Interviewer: What is the target?

Designer: It is a DUF2187 domain-containing protein from Vagococcus, possibly just one domain of it. The binder is a nanobody.

Interviewer: Here is the target sequence: MISKNKKLITGTISEIFTNIPETKQRINNAKTAVIKYEIDNQVCYSQNRINVSINSQVGDSIEIYYEIDNVTKVYKKIL

And the starting nanobody: EVQLVESGGGLVQAGGSLRLSCVASGISIISNVMAWYRQPPGNERDWVATIMNENTSYADSVKGRFTVSRDNAKNTLYLQMNSLEPEDTATYYCWDNKHQIWGQGTLVTVSS

Predicted complex (target, then binder):
Amino acid sequence: MISKNKKLITGTISEIFTNIPETKQRINNAKTAVIKYEIDNQVCYSQNRINVSINSQVGDSIEIYYEIDNVTKVYKKIL
Amino acid sequence: EVQLVESGGGLVQAGGSLRLSCVASGISIISNVMAWYRQPPGNERDWVATIMNENTSYADSVKGRFTVSRDNAKNTLYLQMNSLEPEDTATYYCWDNKHQIWGQGTLVTVSS
């Protein structure tokens, strides 16, 4: 497997989404978010959403990795 | 009204070239992170190329064949596609990162 080159950055939660909008069987379903971050003074928003805690709020800081070659593709920092 | 409109798609023989355009209206794309994606028939949308200021990056499958560029005066993003292969057949979409909006897409069909 060829690993993509990634870089660690601190961003902020820009928008939060509920994963299961058409069913209301559980109030505390997993949340996903779009992350805002800056690369060389250029504002970026993640193209994909990542899982965030149920207690997360818009404006919270979060550490992420972004792909060097596809800078709007992000991953949650694990560990 | 805010929109991105792609054009320049069509039918082309393998080895040929096309230039796609994405004209933005209702927003400025100056200094925005912009990208091209493509959706092959029956598949998911795949990343093709990104432009951030003067920096460009490309999916491995298109490096050396495709070039993304931008004309700020015309508020237009371009994708020059050379040495086209049948596997490049897809609907191509432009995307504005700042506004999180997609164009309608333009179909590119590459025949052997």

Where do they meet?

Designer: The site includes the target's strand residues Val34 and Gln42 to Tyr45, and loop residues Ser46, Gln47 and Ile68 to Thr72. All three CDR loops and some framework residues face it. Nanobody numbering simply runs along the chain. Every structure and binding effect here is computed, not measured.

Interviewer: What does the first trial, asparagine 53 to threonine, do?

Designer: Predicted affinity rises. In CDR2, asparagine hydrogen-bonds to the target's Gln42. Threonine keeps a bond there and adds another through its backbone, which apparently outweighs a few contacts lost elsewhere. This becomes the running best.

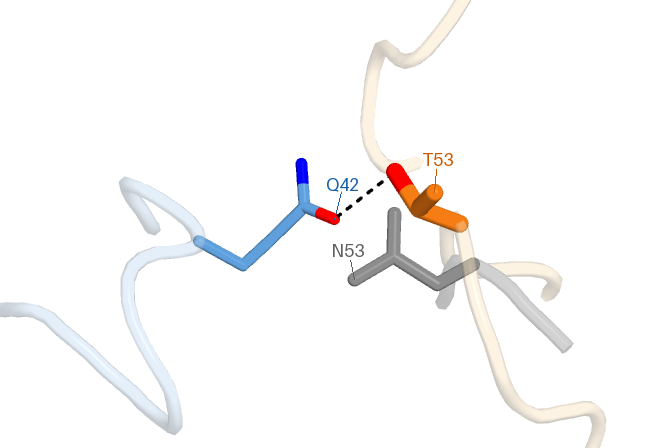
Asparagine 53 to threonine beside Gln42, with the old side chain gray, the new one orange and target residues blue. Each close-up shows one of several predicted models, with close polar atoms joined by dashes; some don't hold up in repeat predictions, and the text doesn't count them.

Interviewer: And lysine 98 to arginine, in CDR3?

Designer: It is predicted to be tolerated, without gain. Both positively charged side chains only graze the target's Tyr45, so lysine stays.

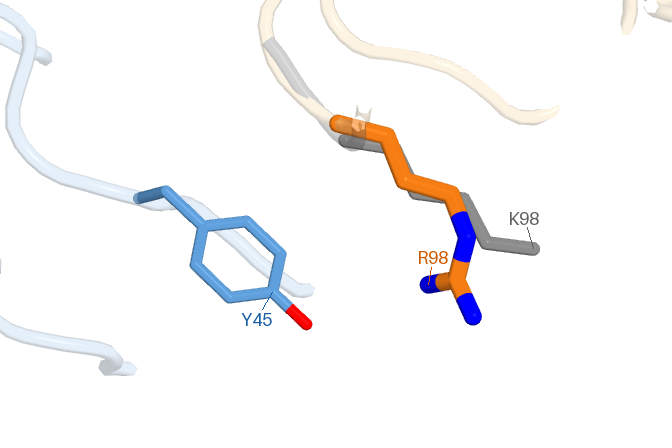
Lysine 98 to arginine, with the target's Tyr45.

Interviewer: How about glutamine 100 to leucine, also in CDR3?

Designer: Predicted affinity falls sharply. Glutamine brushes the target's Val34, Tyr45 and Ser46, whereas leucine settles against Tyr45. The binder's Glu54 also ends up near the target's Asp40, and those like charges may contribute to the loss.

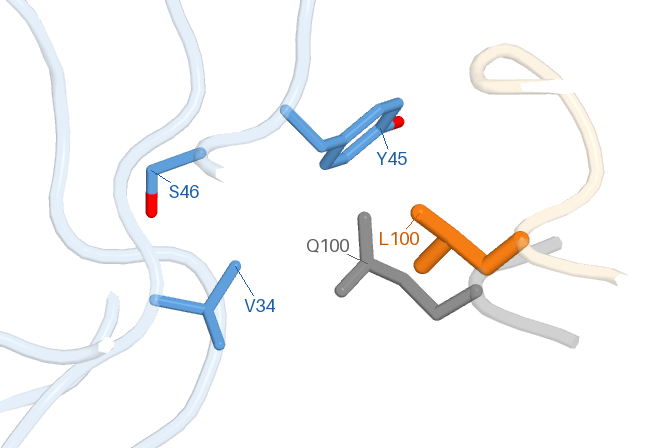
Glutamine 100 to leucine, with the target's Val34, Tyr45 and Ser46.

Interviewer: What about glutamine 100 to methionine?

Designer: That is predicted to be damaging, though less so than leucine. Methionine also rests on the target's Tyr45, and its flexible, unbranched chain may fit more easily. Still, added nonpolar contact doesn't seem to replace glutamine's amide.

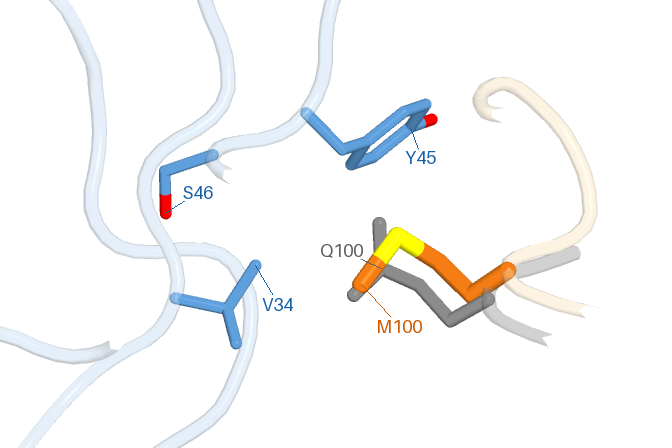
Glutamine 100 to methionine, with the target's Val34, Tyr45 and Ser46.

Interviewer: Back in CDR2, what does threonine 53 to serine do?

Designer: Predicted affinity falls a long way. Serine keeps a hydrogen bond to the target's Gln42 but loses the backbone one. The binder's Val33 also comes off Gln42, and its Tyr37 and Trp95 stop packing against Gln47. Threonine's extra methyl group may steady the loop, so it stays.

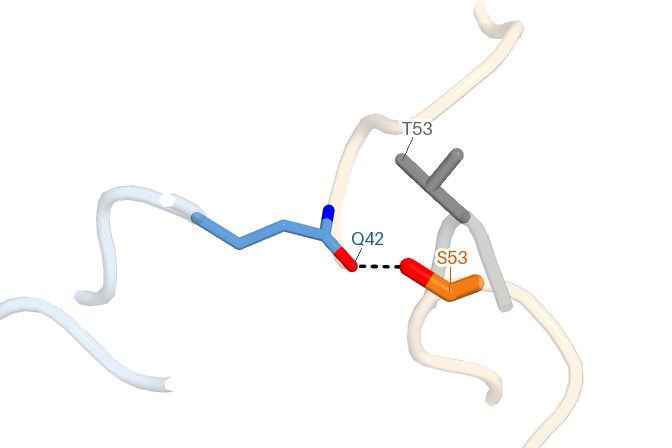
Threonine 53 to serine, with the target's Gln42.

Interviewer: And glutamine 100 to glycine?

Designer: It is predicted to be severely damaging. Glycine makes no lasting contact with the target and may loosen CDR3. Glutamine stays: lightly as it touches, its length and polar tip seem to matter.

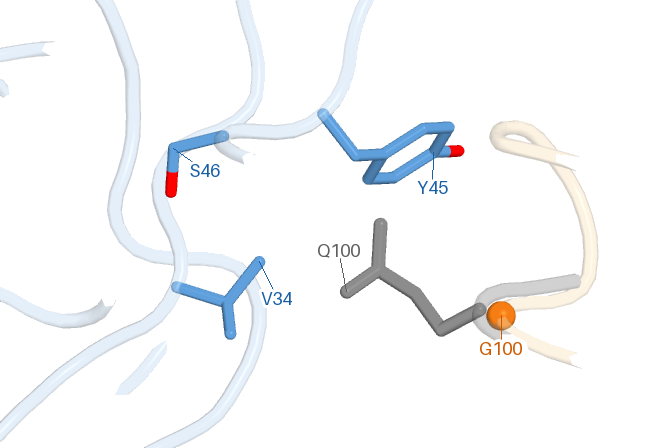
Glutamine 100 to glycine, with the target's Val34, Tyr45 and Ser46.

Interviewer: What happens with methionine 52 to phenylalanine, in CDR2?

Designer: Predicted affinity falls steeply. Methionine lies against the target's Gln42 and Val71. Phenylalanine touches Ile39 as well, but the nanobody shifts, and Gln42 loses its backbone hydrogen bond from the binder's Ser31 and its packing with Val33. A rigid ring probably cannot adapt as methionine does.

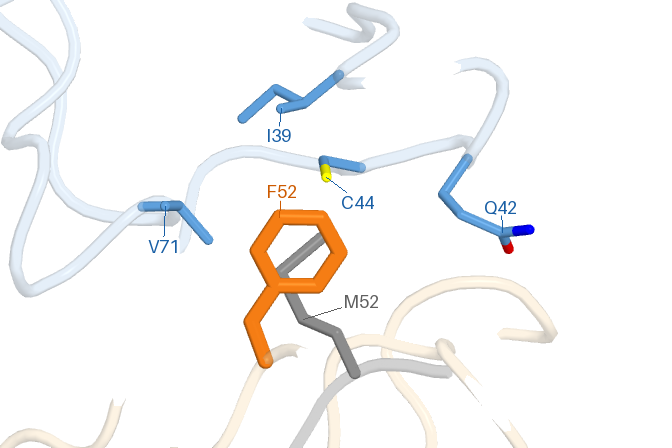
Methionine 52 to phenylalanine, with the target's Ile39, Gln42, Cys44 and Val71.

Interviewer: Further along CDR2, what about serine 57 to arginine?

Designer: This mutation is predicted to be advantageous. Serine hydrogen-bonds to the backbone of the target's Asp69. The longer arginine bonds to the backbone of Ile68 instead and lies against Asp69, whose negative charge plausibly suits it. The running best now carries Thr53 and Arg57.

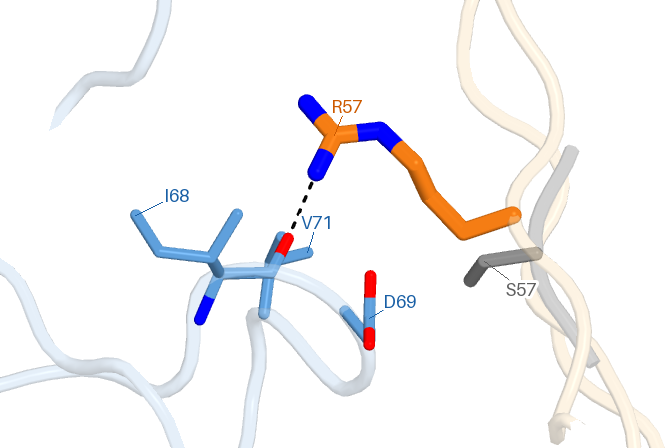
Serine 57 to arginine, with the target's Ile68, Asp69 and Val71.

Interviewer: And arginine 57 to glutamine?

Designer: Predicted affinity falls, so arginine stays. Glutamine keeps the contacts with the target's Ile68 and Asp69 and even adds a hydrogen bond to Val71's backbone. But it is uncharged, and the binder's Trp47 loses its packing on Asp69. Charge may count for more here than another hydrogen bond.

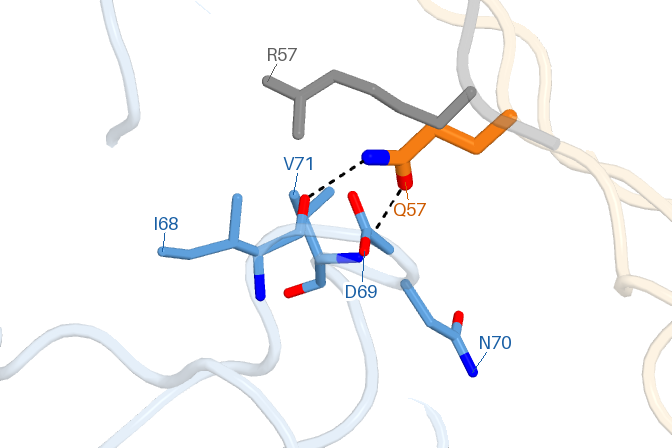
Arginine 57 to glutamine, with the target's Ile68, Asp69, Asn70 and Val71.

Interviewer: What does threonine 53 to valine do?

Designer: Predicted affinity holds about level, and threonine remains. Valine keeps the backbone hydrogen bond to the target's Gln42 and replaces the side-chain bond with packing. Both residues branch at the beta carbon, unlike asparagine and serine, which suggests that shape matters more than the hydroxyl.

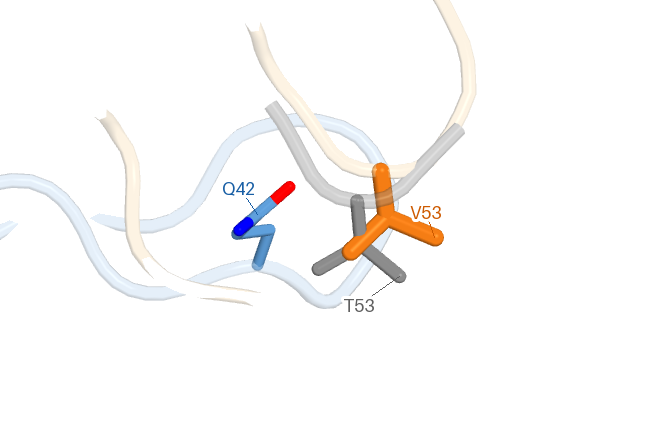
Threonine 53 to valine, with the target's Gln42.

Interviewer: In CDR1, how does valine 33 to asparagine fare?

Designer: It is predicted to be highly damaging. Valine sits against the target's Gln42, while the asparagine variant yields no reliable binding arrangement, leaving no new contacts to inspect. A polar amide may be a poor fit for this spot.

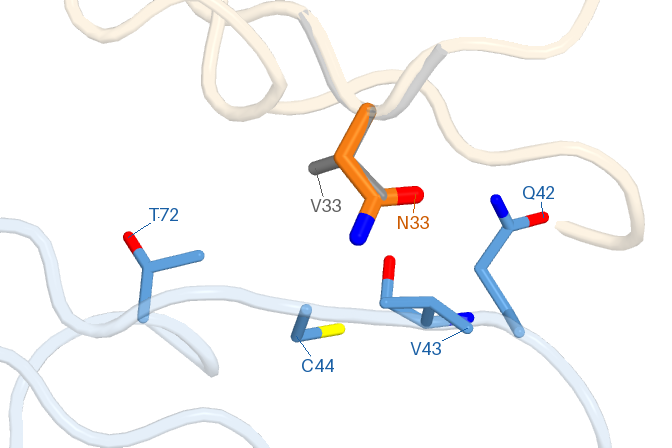
Valine 33 to asparagine, overlaid on the earlier design's pose, with the target's Gln42, Val43, Cys44 and Thr72.

Interviewer: And threonine 50 to tyrosine, in CDR2?

Designer: Predicted affinity falls heavily. Threonine only skims the target's Asn70 and Val71, and with tyrosine the nanobody cannot be placed with confidence. Perhaps there is no room for a large ring.

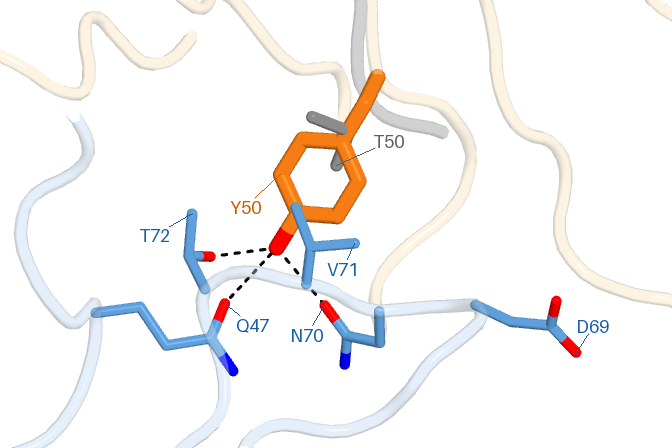
Threonine 50 to tyrosine, with the target's Gln47, Asp69, Asn70, Val71 and Thr72.

Interviewer: What about serine 31 to threonine, in CDR1?

Designer: The mutation is predicted to be tolerated, with no real change. Either residue bonds to the target's Gln42 through its backbone, so the added methyl presumably has little to do. Serine stays.

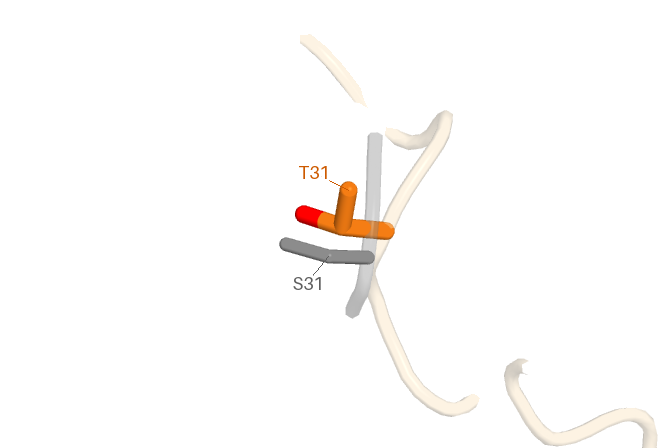
Serine 31 to threonine, with no target residue near enough to be drawn.

Interviewer: And methionine 52 to histidine?

Designer: Predicted affinity falls sharply. In the running best, methionine touches the target's Ile39 and Gln42, but histidine packs only against Val71. As with phenylalanine, the nanobody shifts and its Ser31 and Val33 lose their hold on Gln42. Both rings seem to disturb the same fit.

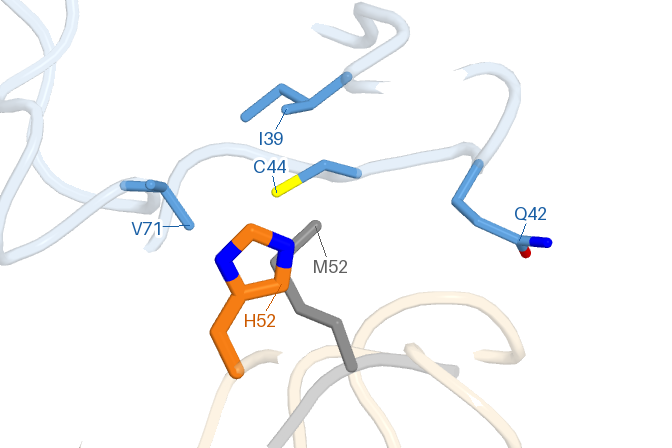
Methionine 52 to histidine, with the target's Ile39, Gln42, Cys44 and Val71.

Interviewer: In CDR3, what does asparagine 97 to lysine do?

Designer: It is predicted to be very damaging. Asparagine rests on the target's Tyr45 and hydrogen-bonds to its backbone. With lysine, no dependable model of the complex emerges. A long, charged side chain may not fit so close to the strand.

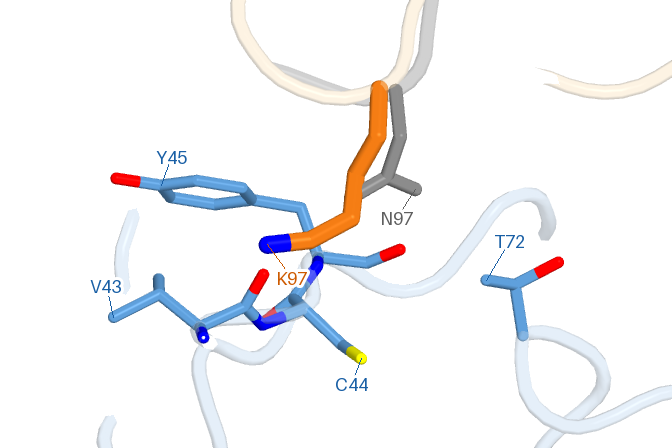
Asparagine 97 to lysine, overlaid on the earlier design's pose, with the target's Val43, Cys44, Tyr45 and Thr72.

Interviewer: And asparagine 97 to serine?

Designer: Predicted affinity rises, making this the running best. Serine gives up packing on the target's Tyr45 but keeps the hydrogen bond to its backbone. The binder's Trp95 now meets Ser46 and its Gln100 meets Val34, so the smaller residue may let CDR3 settle closer.

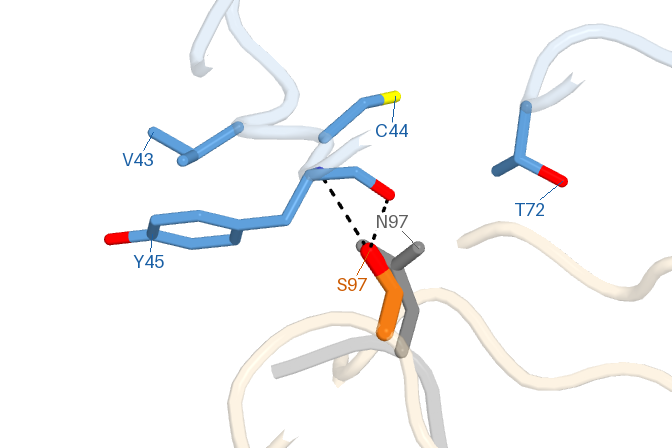
Asparagine 97 to serine, with the target's Val43, Cys44, Tyr45 and Thr72.

Interviewer: Which design is best overall?

Designer: The one carrying Thr53, Arg57 and Ser97. Its predicted affinity is far above the starting design's, and its interface is modelled with confidence.

Its sequence is: EVQLVESGGGLVQAGGSLRLSCVASGISIISNVMAWYRQPPGNERDWVATIMTENTRYADSVKGRFTVSRDNAKNTLYLQMNSLEPEDTATYYCWDSKHQIWGQGTLVTVSS

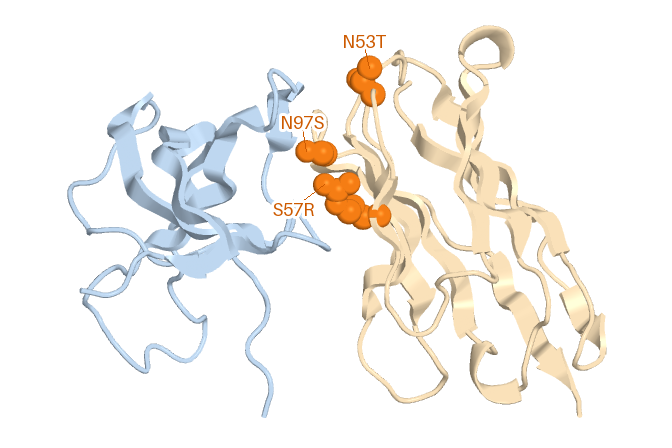
The final complex, with the target pale blue, the binder pale orange and side chains that differ from the start as orange spheres.

Interviewer: So what does this target want from a binder?

Designer: Around the target's Gln42, the predictions favor backbone hydrogen bonds from binder positions 31 and 53, a beta-branched residue at 53, and valine at 33. Nearby, they favor flexible methionine at 52. By the target's Ile68 and Asp69, they prefer a long, positive side chain at 57. At its Tyr45 and Ser46, they favor a small polar residue at 97 and glutamine at 100, each bonding to the target's backbone. The binder's Tyr37, Trp47, Trp95 and Trp102 supply aromatic packing, though no trial tests them.

The predictions argue against rings at 50 or 52, asparagine at 33, serine at 53, lysine at 97, and leucine, methionine or glycine at 100. An extra contact is no bargain if it unsettles the grip on the target's Gln42.